A minibinder for a ferritin-like protein from Rhizobium

A binding site built mostly from helices offers few free backbone groups, so a partner must recognize it largely through side chains. On this ferritin/DPS domain-containing protein from Rhizobium, those included aromatic rings, aliphatic groups, amides and charges. The chemical problem was to cover greasy surface without stripping water from polar groups and leaving them unpaired.

Target sequence: MAEDWRVFERLAQVFRKIAVSSDPIADGITTERFSRHLDRMENTMWSIEQATKMGYYYVTQPCEHPNDAGSRLVYEHGMEQLRYLRNFMEALAAQIEVLATYLTSPDARDEAKLVADELYGLIDRRHGRIYRVGQGFCSITAPDMERLKLEMVQNAGFEGNARKALSAVINKYNR

Starting binder, 81 residues: MIDFKEVFKSLRKKLKSAEDPEKAYEKLEKKYDDILEELEELMKDKSIKGKAKVEIRFFYSFIKLIKKLTKVIYEDVEEER

Folding the sequences together gives this model.
């Protein structure tokens, strides 16, 4: 469901609050260390967005027939991208936990921790859609495929919005 | 957007119409390997960061897929001889 992926909208809110704060960084954390961590997070978020988009694209390519080796290779490549999506999301959750320790505001720390917990929860529930797509080579109906496409596009949108909010923070500290 | 059906058709036509399909395949493989080498060097470049670095990694993965597809198609063409 698109509601599960709204955790990225809450992550965007964390970044937006950092962006408008006049002094968000905790004592003992250099601007350089903070900025390097934000850069690592942005790289992870680009990987999440790309893995979501490319995985969906590859797994929804037309199936010539079940025994077509080329079609299966394309599908398996897409499934690989979706499995890496899990790894990237785990990395992001850990990076958000570290980010929370870099923030001076108790409210900002708590919000970041809650988002990390929600992201771990999302990973644990692992959308059944990914596993269903993996079992669906040459068997998914056109309506179900269209539904999956719309859901994946929407999820990439949530991911992209959060990444853009992070980019705004990064630009603030690249001066 | 890439149409893999058209990619399959184009690669098959190129290999079937070649005077020497094995030589044509070897030329494609060399081209893919040259691209992969260049991308590997870009992935080691510490000055490339962020979005560009991610795009290079995903493009590298794409070329590896195209290489695998080309091999499968070539094997089909050789089996039909």
């Amino acid at each position: 469901m698109a509601e599960d992926w709204r955790v990225f909208e809450r992550l965007a809110q964390v970044f937006r609050k950092i962006a408008v704060s006049s002094d968000p960084i905790a004592d003992g954390i250099t601007t350089e260390r903070f900025s390097r961590h934000l850069d690592r997070m942005e790289n992870t978020m680009w990987s999440i967005e790309q893995a979501t988009k490319m995985g969906y694209y590859y797994v929804t390519q037309p199936c010539e027939h079940p025994n077509d080796a080329g079609s299966r290779l394309v599908y398996e490549h897409g499934m690989e991208q979706l499995r890496y999506l899990r790894n990237f999301m785990e990395a992001l959750a850990a990076q958000i936990e570290v980010l929370a320790t870099y923030l001076t505001s108790p409210d900002a720390r708590d919000e970041a921790k809650l988002v990390a917990d929600e992201l771990y929860g999302l990973i644990d529930r692992r959308h059944g859609r990914i596993y269903r797509v993996g079992q669906g080579f040459c068997s998914i109906t056109a309506p179900d495929m269209e539904r999956l496409k719309l859901e994946m596009v929407q999820n990439a949108g949530f991911e992209g919005n959060a990444r853009k909010a992070l980019s705004a923070v990064i630009n603030k500290y690249n001066r | 957007m890439i149409d893999f059906k058209e990619v399959f058709k184009s690669l098959r036509k190129k290999l079937k119409s070649a005077e020497d399909p094995e030589k044509a395949y070897e030329k494609l493989e060399k081209k893919y390997d040259d691209i992969l080498e260049e991308l590997e060097e870009l992935m080691k470049d510490k000055s490339i960061k962020g979005k560009a670095k991610v795009e290079i990694r995903f493009f590298y993965s794409f070329i590896k897929l195209i290489k695998k597809l080309t091999k499968v198609i070539y094997e089909d063409v050789e089996e039909e001889r």

In the starting model, the binder's third helix supplied much of the interface, running from the target's Asn43 and Trp46, past Gln50 and His77, to Ala69 and Gly70. The binder's N-terminus and first helix lay near the target's Tyr57 and Val74. All structures were computed, and computation rather than measurement also decided whether a mutation strengthened binding, weakened it or left it alone. Each round began from the current lead, the best design up to that point.

The first round combined I2L+K68M, and the predicted effect was strongly negative. The binder's Ile2, in the N-terminal loop, had made a backbone hydrogen bond to the target's Tyr57, while its Lys68, in the third helix, only grazed target Leu73. The variant could not be placed reliably on the target, and the old contacts did not explain so large a loss.

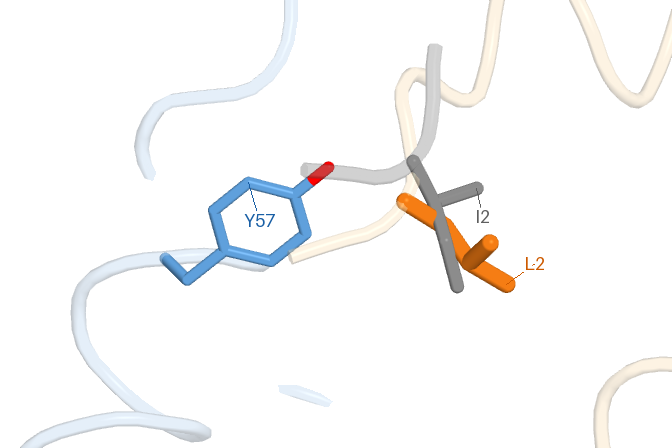
I2L beside target Tyr57, with the old side chain in gray, the new one in orange and target residues in blue. In every panel, a dashed line is a polar contact in that particular model; the text counts only contacts that most of the models share.

With L69R, the binder became far less likely to bind, by the model. Its Leu69, late in the third helix, had rested against the target's Gly70, Leu73 and Val74. No dependable complex emerged with arginine, probably because this nonpolar patch could not repay the cost of taking a charged group out of water.

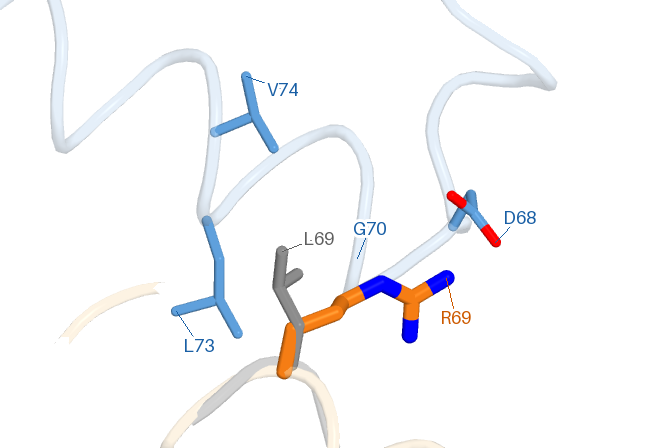
L69R, overlaid on the earlier pose, near target Asp68, Gly70, Leu73 and Val74.

Round three tested F58L, and the modelled interaction got weaker. From the middle of the third helix, the binder's Phe58 had reached the target's Gln50, Ala51 and Gln81, whereas leucine kept only Gln50. The smaller side chain apparently could not span the surface that the flat ring had covered.

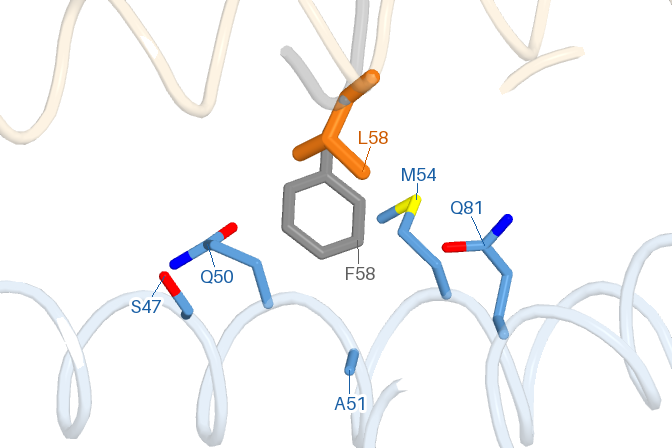
F58L among target Ser47, Gln50, Ala51, Met54 and Gln81.

Next came R57Y+S61F, with a large negative predicted effect. Both third-helix positions had made only glancing contact, Arg57 with the target's Phe88 and Ser61 with its His77 and Gln81. The variant had no convincing placement. A ring in place of the small serine may have crowded the interface, but neither mutation was tested alone.

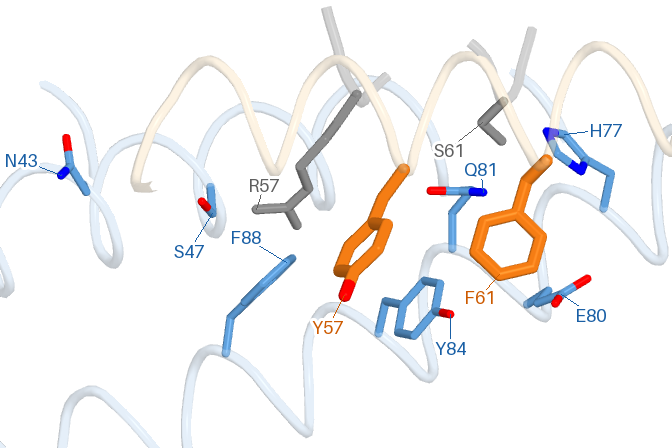
R57Y+S61F with target residues including His77, Gln81, Tyr84 and Phe88.

F4V+L65V made the modelled interaction much weaker. The binder's Phe4, in the first helix, had touched the target's Tyr57, Tyr58, Gln61 and Val74, and its Leu65, in the third, had nestled against target Tyr58, Leu73 and His77. Valine has less reach than either and is less suited to helices, which may be why the model found no clear binding mode. The starting design remained the current lead.

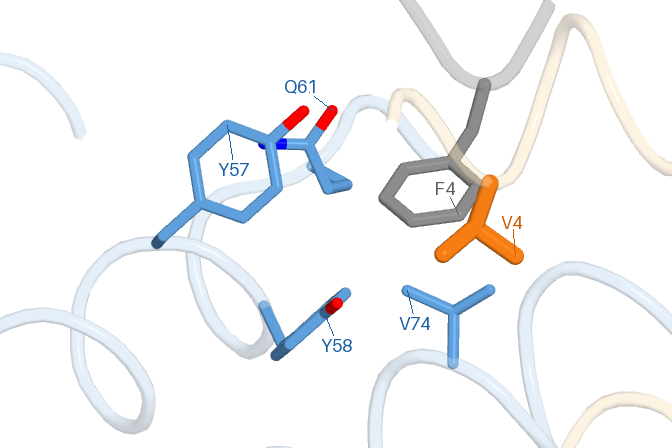
F4V near target Tyr57, Tyr58, Gln61 and Val74.

Round six introduced R57F+F62D, and the predicted effect was strongly positive. In the third helix, the new Phe57 lay against the target's Tyr84, whereas arginine had merely brushed target Phe88. The binder's Phe62 had hardly met target Tyr58, but Asp62 formed hydrogen bonds to both that tyrosine and target His77. Tyrosine and histidine carry hydrogen-bond donors, so a carboxylate can suit them better than another ring does.

Elsewhere, the binder's Ile2 gained packing and a backbone hydrogen bond with target Tyr58, while its Phe4 lost contact with target Tyr57 and Tyr58. The credit could not be divided between the mutations, and both were carried forward.

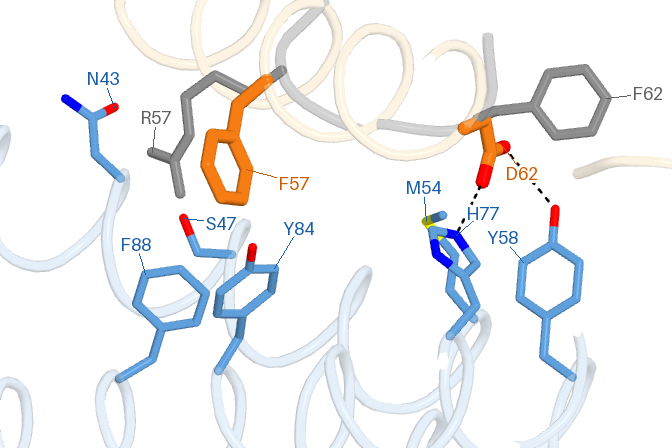
R57F+F62D with target residues including Tyr58, His77, Tyr84 and Phe88.

Adding M1F+L69Y left the design less likely to bind, by the model. At the binder's N-terminus, Met1 had covered the target's Met54, Tyr57 and Tyr58. Phenylalanine exchanged Tyr58 for target Lys53, and the binder's Ile2 also lost its hold on Tyr58. At binder position 69, tyrosine kept target Gly70 and Val74 but gave up Leu73. These losses seemingly outweighed a new backbone hydrogen bond between binder Gly50 and target Asn43.

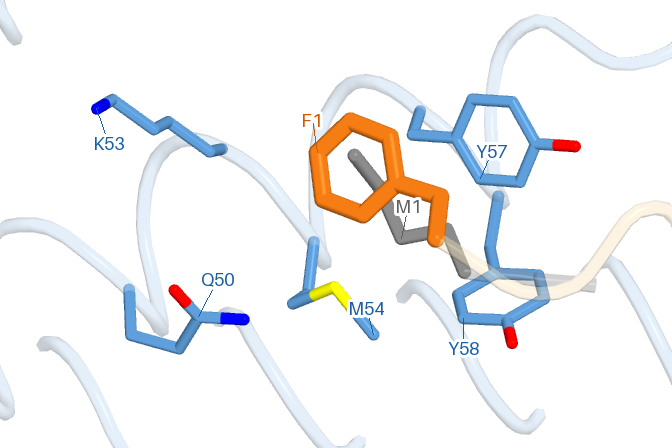
M1F beside target Gln50, Lys53, Met54, Tyr57 and Tyr58.

After F57W, the modelled interaction was far weaker. Tryptophan retained the contact that phenylalanine had made with the target's Tyr84 and also reached target Phe88, so the contacts alone did not account for the result. The larger ring may have fitted awkwardly.

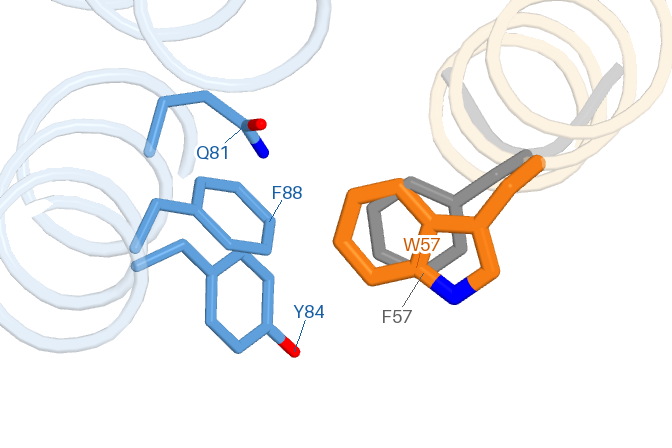
F57W near target Gln81, Tyr84 and Phe88.

For F58M+D62V, the predicted effect was sharply negative. In the current lead, Phe58 touched the target's Ser47, Gln50, Ala51, Met54 and Phe88, of which methionine kept only Met54. Valine could not replace the hydrogen bonds from binder Asp62 and only skimmed target Met54 and Tyr58. Although the binder's Met1 and Phe4 gained contacts, its Ile2 parted from target Tyr58 and its Phe57 from target Tyr84, suggesting a disturbance that spread beyond the mutated positions.

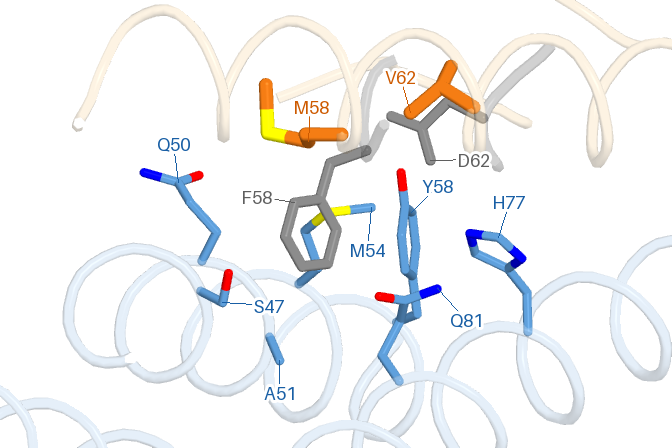
F58M+D62V with target residues including Gln50, Met54, Tyr58 and His77.

Round ten tried F58W, which the model made much less likely to bind. Compared with phenylalanine, the indole lost the target's Ser47, kept Gln50, Ala51, Met54 and Phe88, and added Gln81 and Tyr84. Taken with the leucine result, this suggested that the position depended on shape more than on the extent of surface touched.

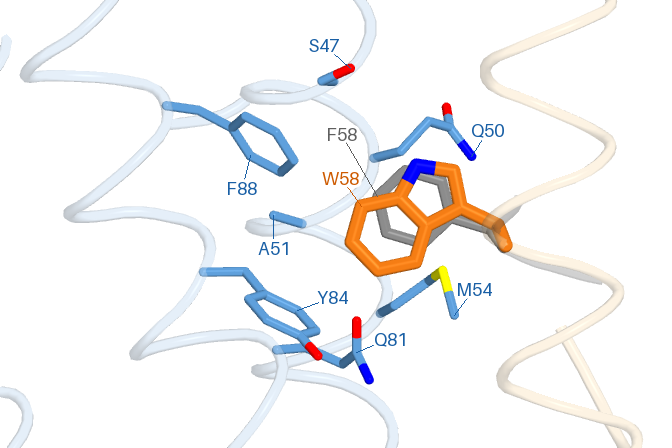
F58W among target residues including Gln50, Met54, Gln81, Tyr84 and Phe88.

K51R+E55A weakened the modelled interaction. Early in the third helix, Lys51 had leaned on the target's Trp46. Arginine kept that contact and added a salt bridge to target Glu42 and a backbone hydrogen bond to target Asn43, but it also approached the like charge of target Arg163. Alanine lost the faint contact that binder Glu55 had with Trp46. Either the repulsion or the missing glutamate could have offset the new bonds.

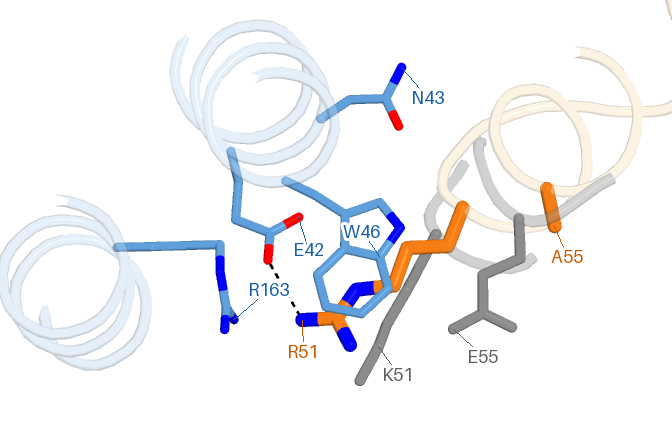
K51R+E55A beside target Glu42, Asn43, Trp46 and Arg163.

The pair I2E+F58Y had a strongly negative predicted effect. No trustworthy complex was available to show the new contacts. Glutamate put a charge where binder Ile2 had lain against target Tyr58, and tyrosine added a hydroxyl to the ring seated against target Gln50, Ala51 and Met54. Either might have been costly to bury.

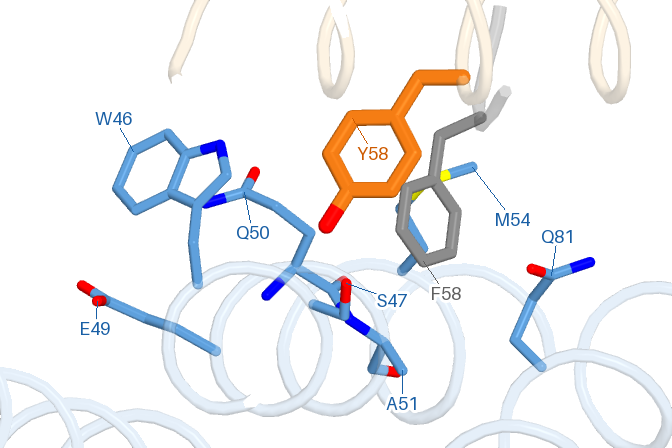
F58Y, overlaid on the earlier pose, with target residues including Ser47, Gln50, Ala51 and Met54.

With K51H, the design became more likely to bind, by the model. Histidine preserved the lysine's contact with the target's Trp46, and it also lay against target Glu42 and formed a hydrogen bond to it. Being compact and mostly neutral, it plausibly engaged the glutamate without the repulsion from target Arg163 that arginine had risked. K51H joined the current lead.

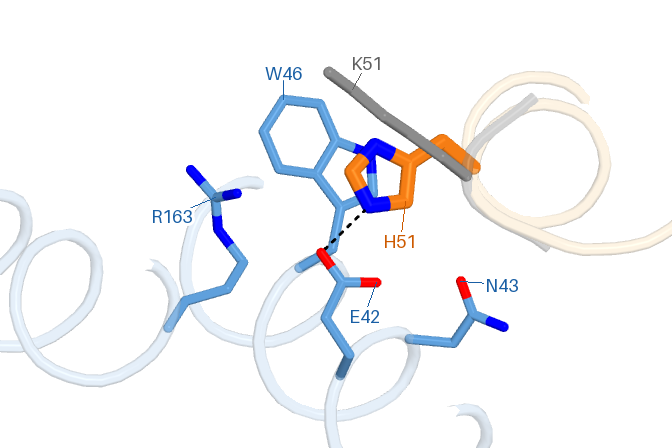
K51H beside target Glu42, Asn43, Trp46 and Arg163.

Round fourteen brought F4P+G50I, and the modelled interaction grew stronger. The binder's Phe4 had by then been touching the target's Gly70 and Val74, and proline, which is often tolerated at the start of a helix, met Gln61 and Val74. In the third helix, Ile50 settled against target Asn43, which glycine had scarcely reached. Target Trp46 gained a backbone hydrogen bond with binder His51 and firmer contact with binder Glu55, while binder Phe58 lost target Phe88. Both mutations were kept, their separate contributions unknown.

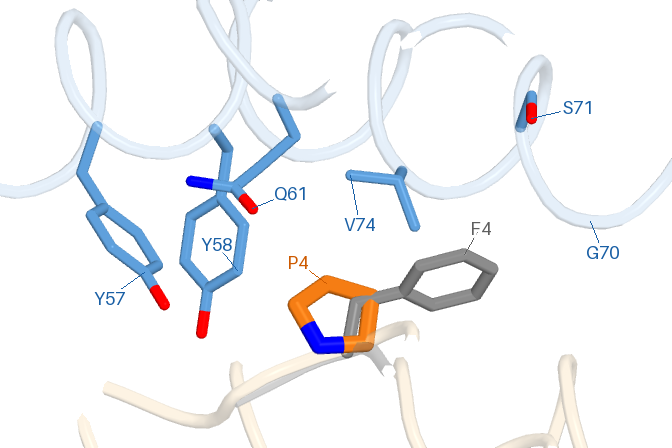
F4P near target residues including Tyr58, Gln61, Gly70 and Val74.

L65R left the design far less likely to bind, by the model. The binder's Leu65 had sat among the target's Tyr58, Leu73 and His77, and the arginine variant could not be positioned with any certainty. A long, charged side chain was presumably hard to accommodate in that space.

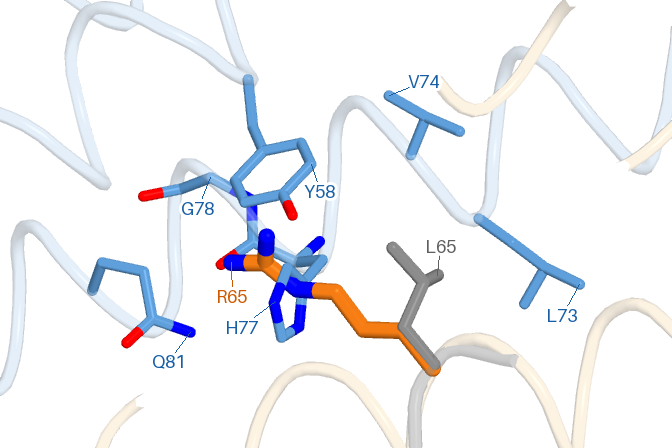
L65R, overlaid on the earlier pose, with target residues including Tyr58, Leu73, Val74 and His77.

The best design was the one from round fourteen, carrying F4P+G50I+K51H+R57F+F62D. Its modelled interaction was much stronger than that of the starting design, and its interface was predicted with confidence.

Final sequence: MIDPKEVFKSLRKKLKSAEDPEKAYEKLEKKYDDILEELEELMKDKSIKIHAKVEIFFFYSDIKLIKKLTKVIYEDVEEER

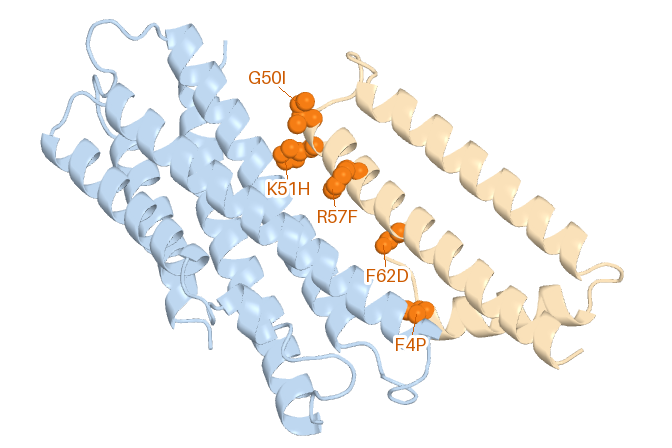
The whole final complex, with the target in pale blue, the binder in pale orange and side chains that differ from the start as orange spheres.

Against this target, the predictions favored a helix with phenylalanine at binder position 58, facing the target's Gln50, Ala51 and Met54, and leucines at binder positions 65 and 69, covering the area around target Leu73. They favored the binder's Phe57 and Asp62 as a pair, the ring against target Tyr84 and the carboxylate bonded to target Tyr58 and His77. Histidine at binder position 51 suited the target's Glu42 and Trp46. The binder's Pro4 and Ile50 helped in combination, while its nonpolar Met1 and Ile2 stayed against target Tyr57 and Tyr58.

The predictions disfavored arginine at binder positions 65 and 69, tryptophan at 57 or 58, and leucine at 58. Other unfavorable mutations, including arginine at 51 and phenylalanine at 61, appeared only in pairs and were less certain warnings. Overall, the model appeared to reward matched shape and well-partnered polar groups more than added bulk.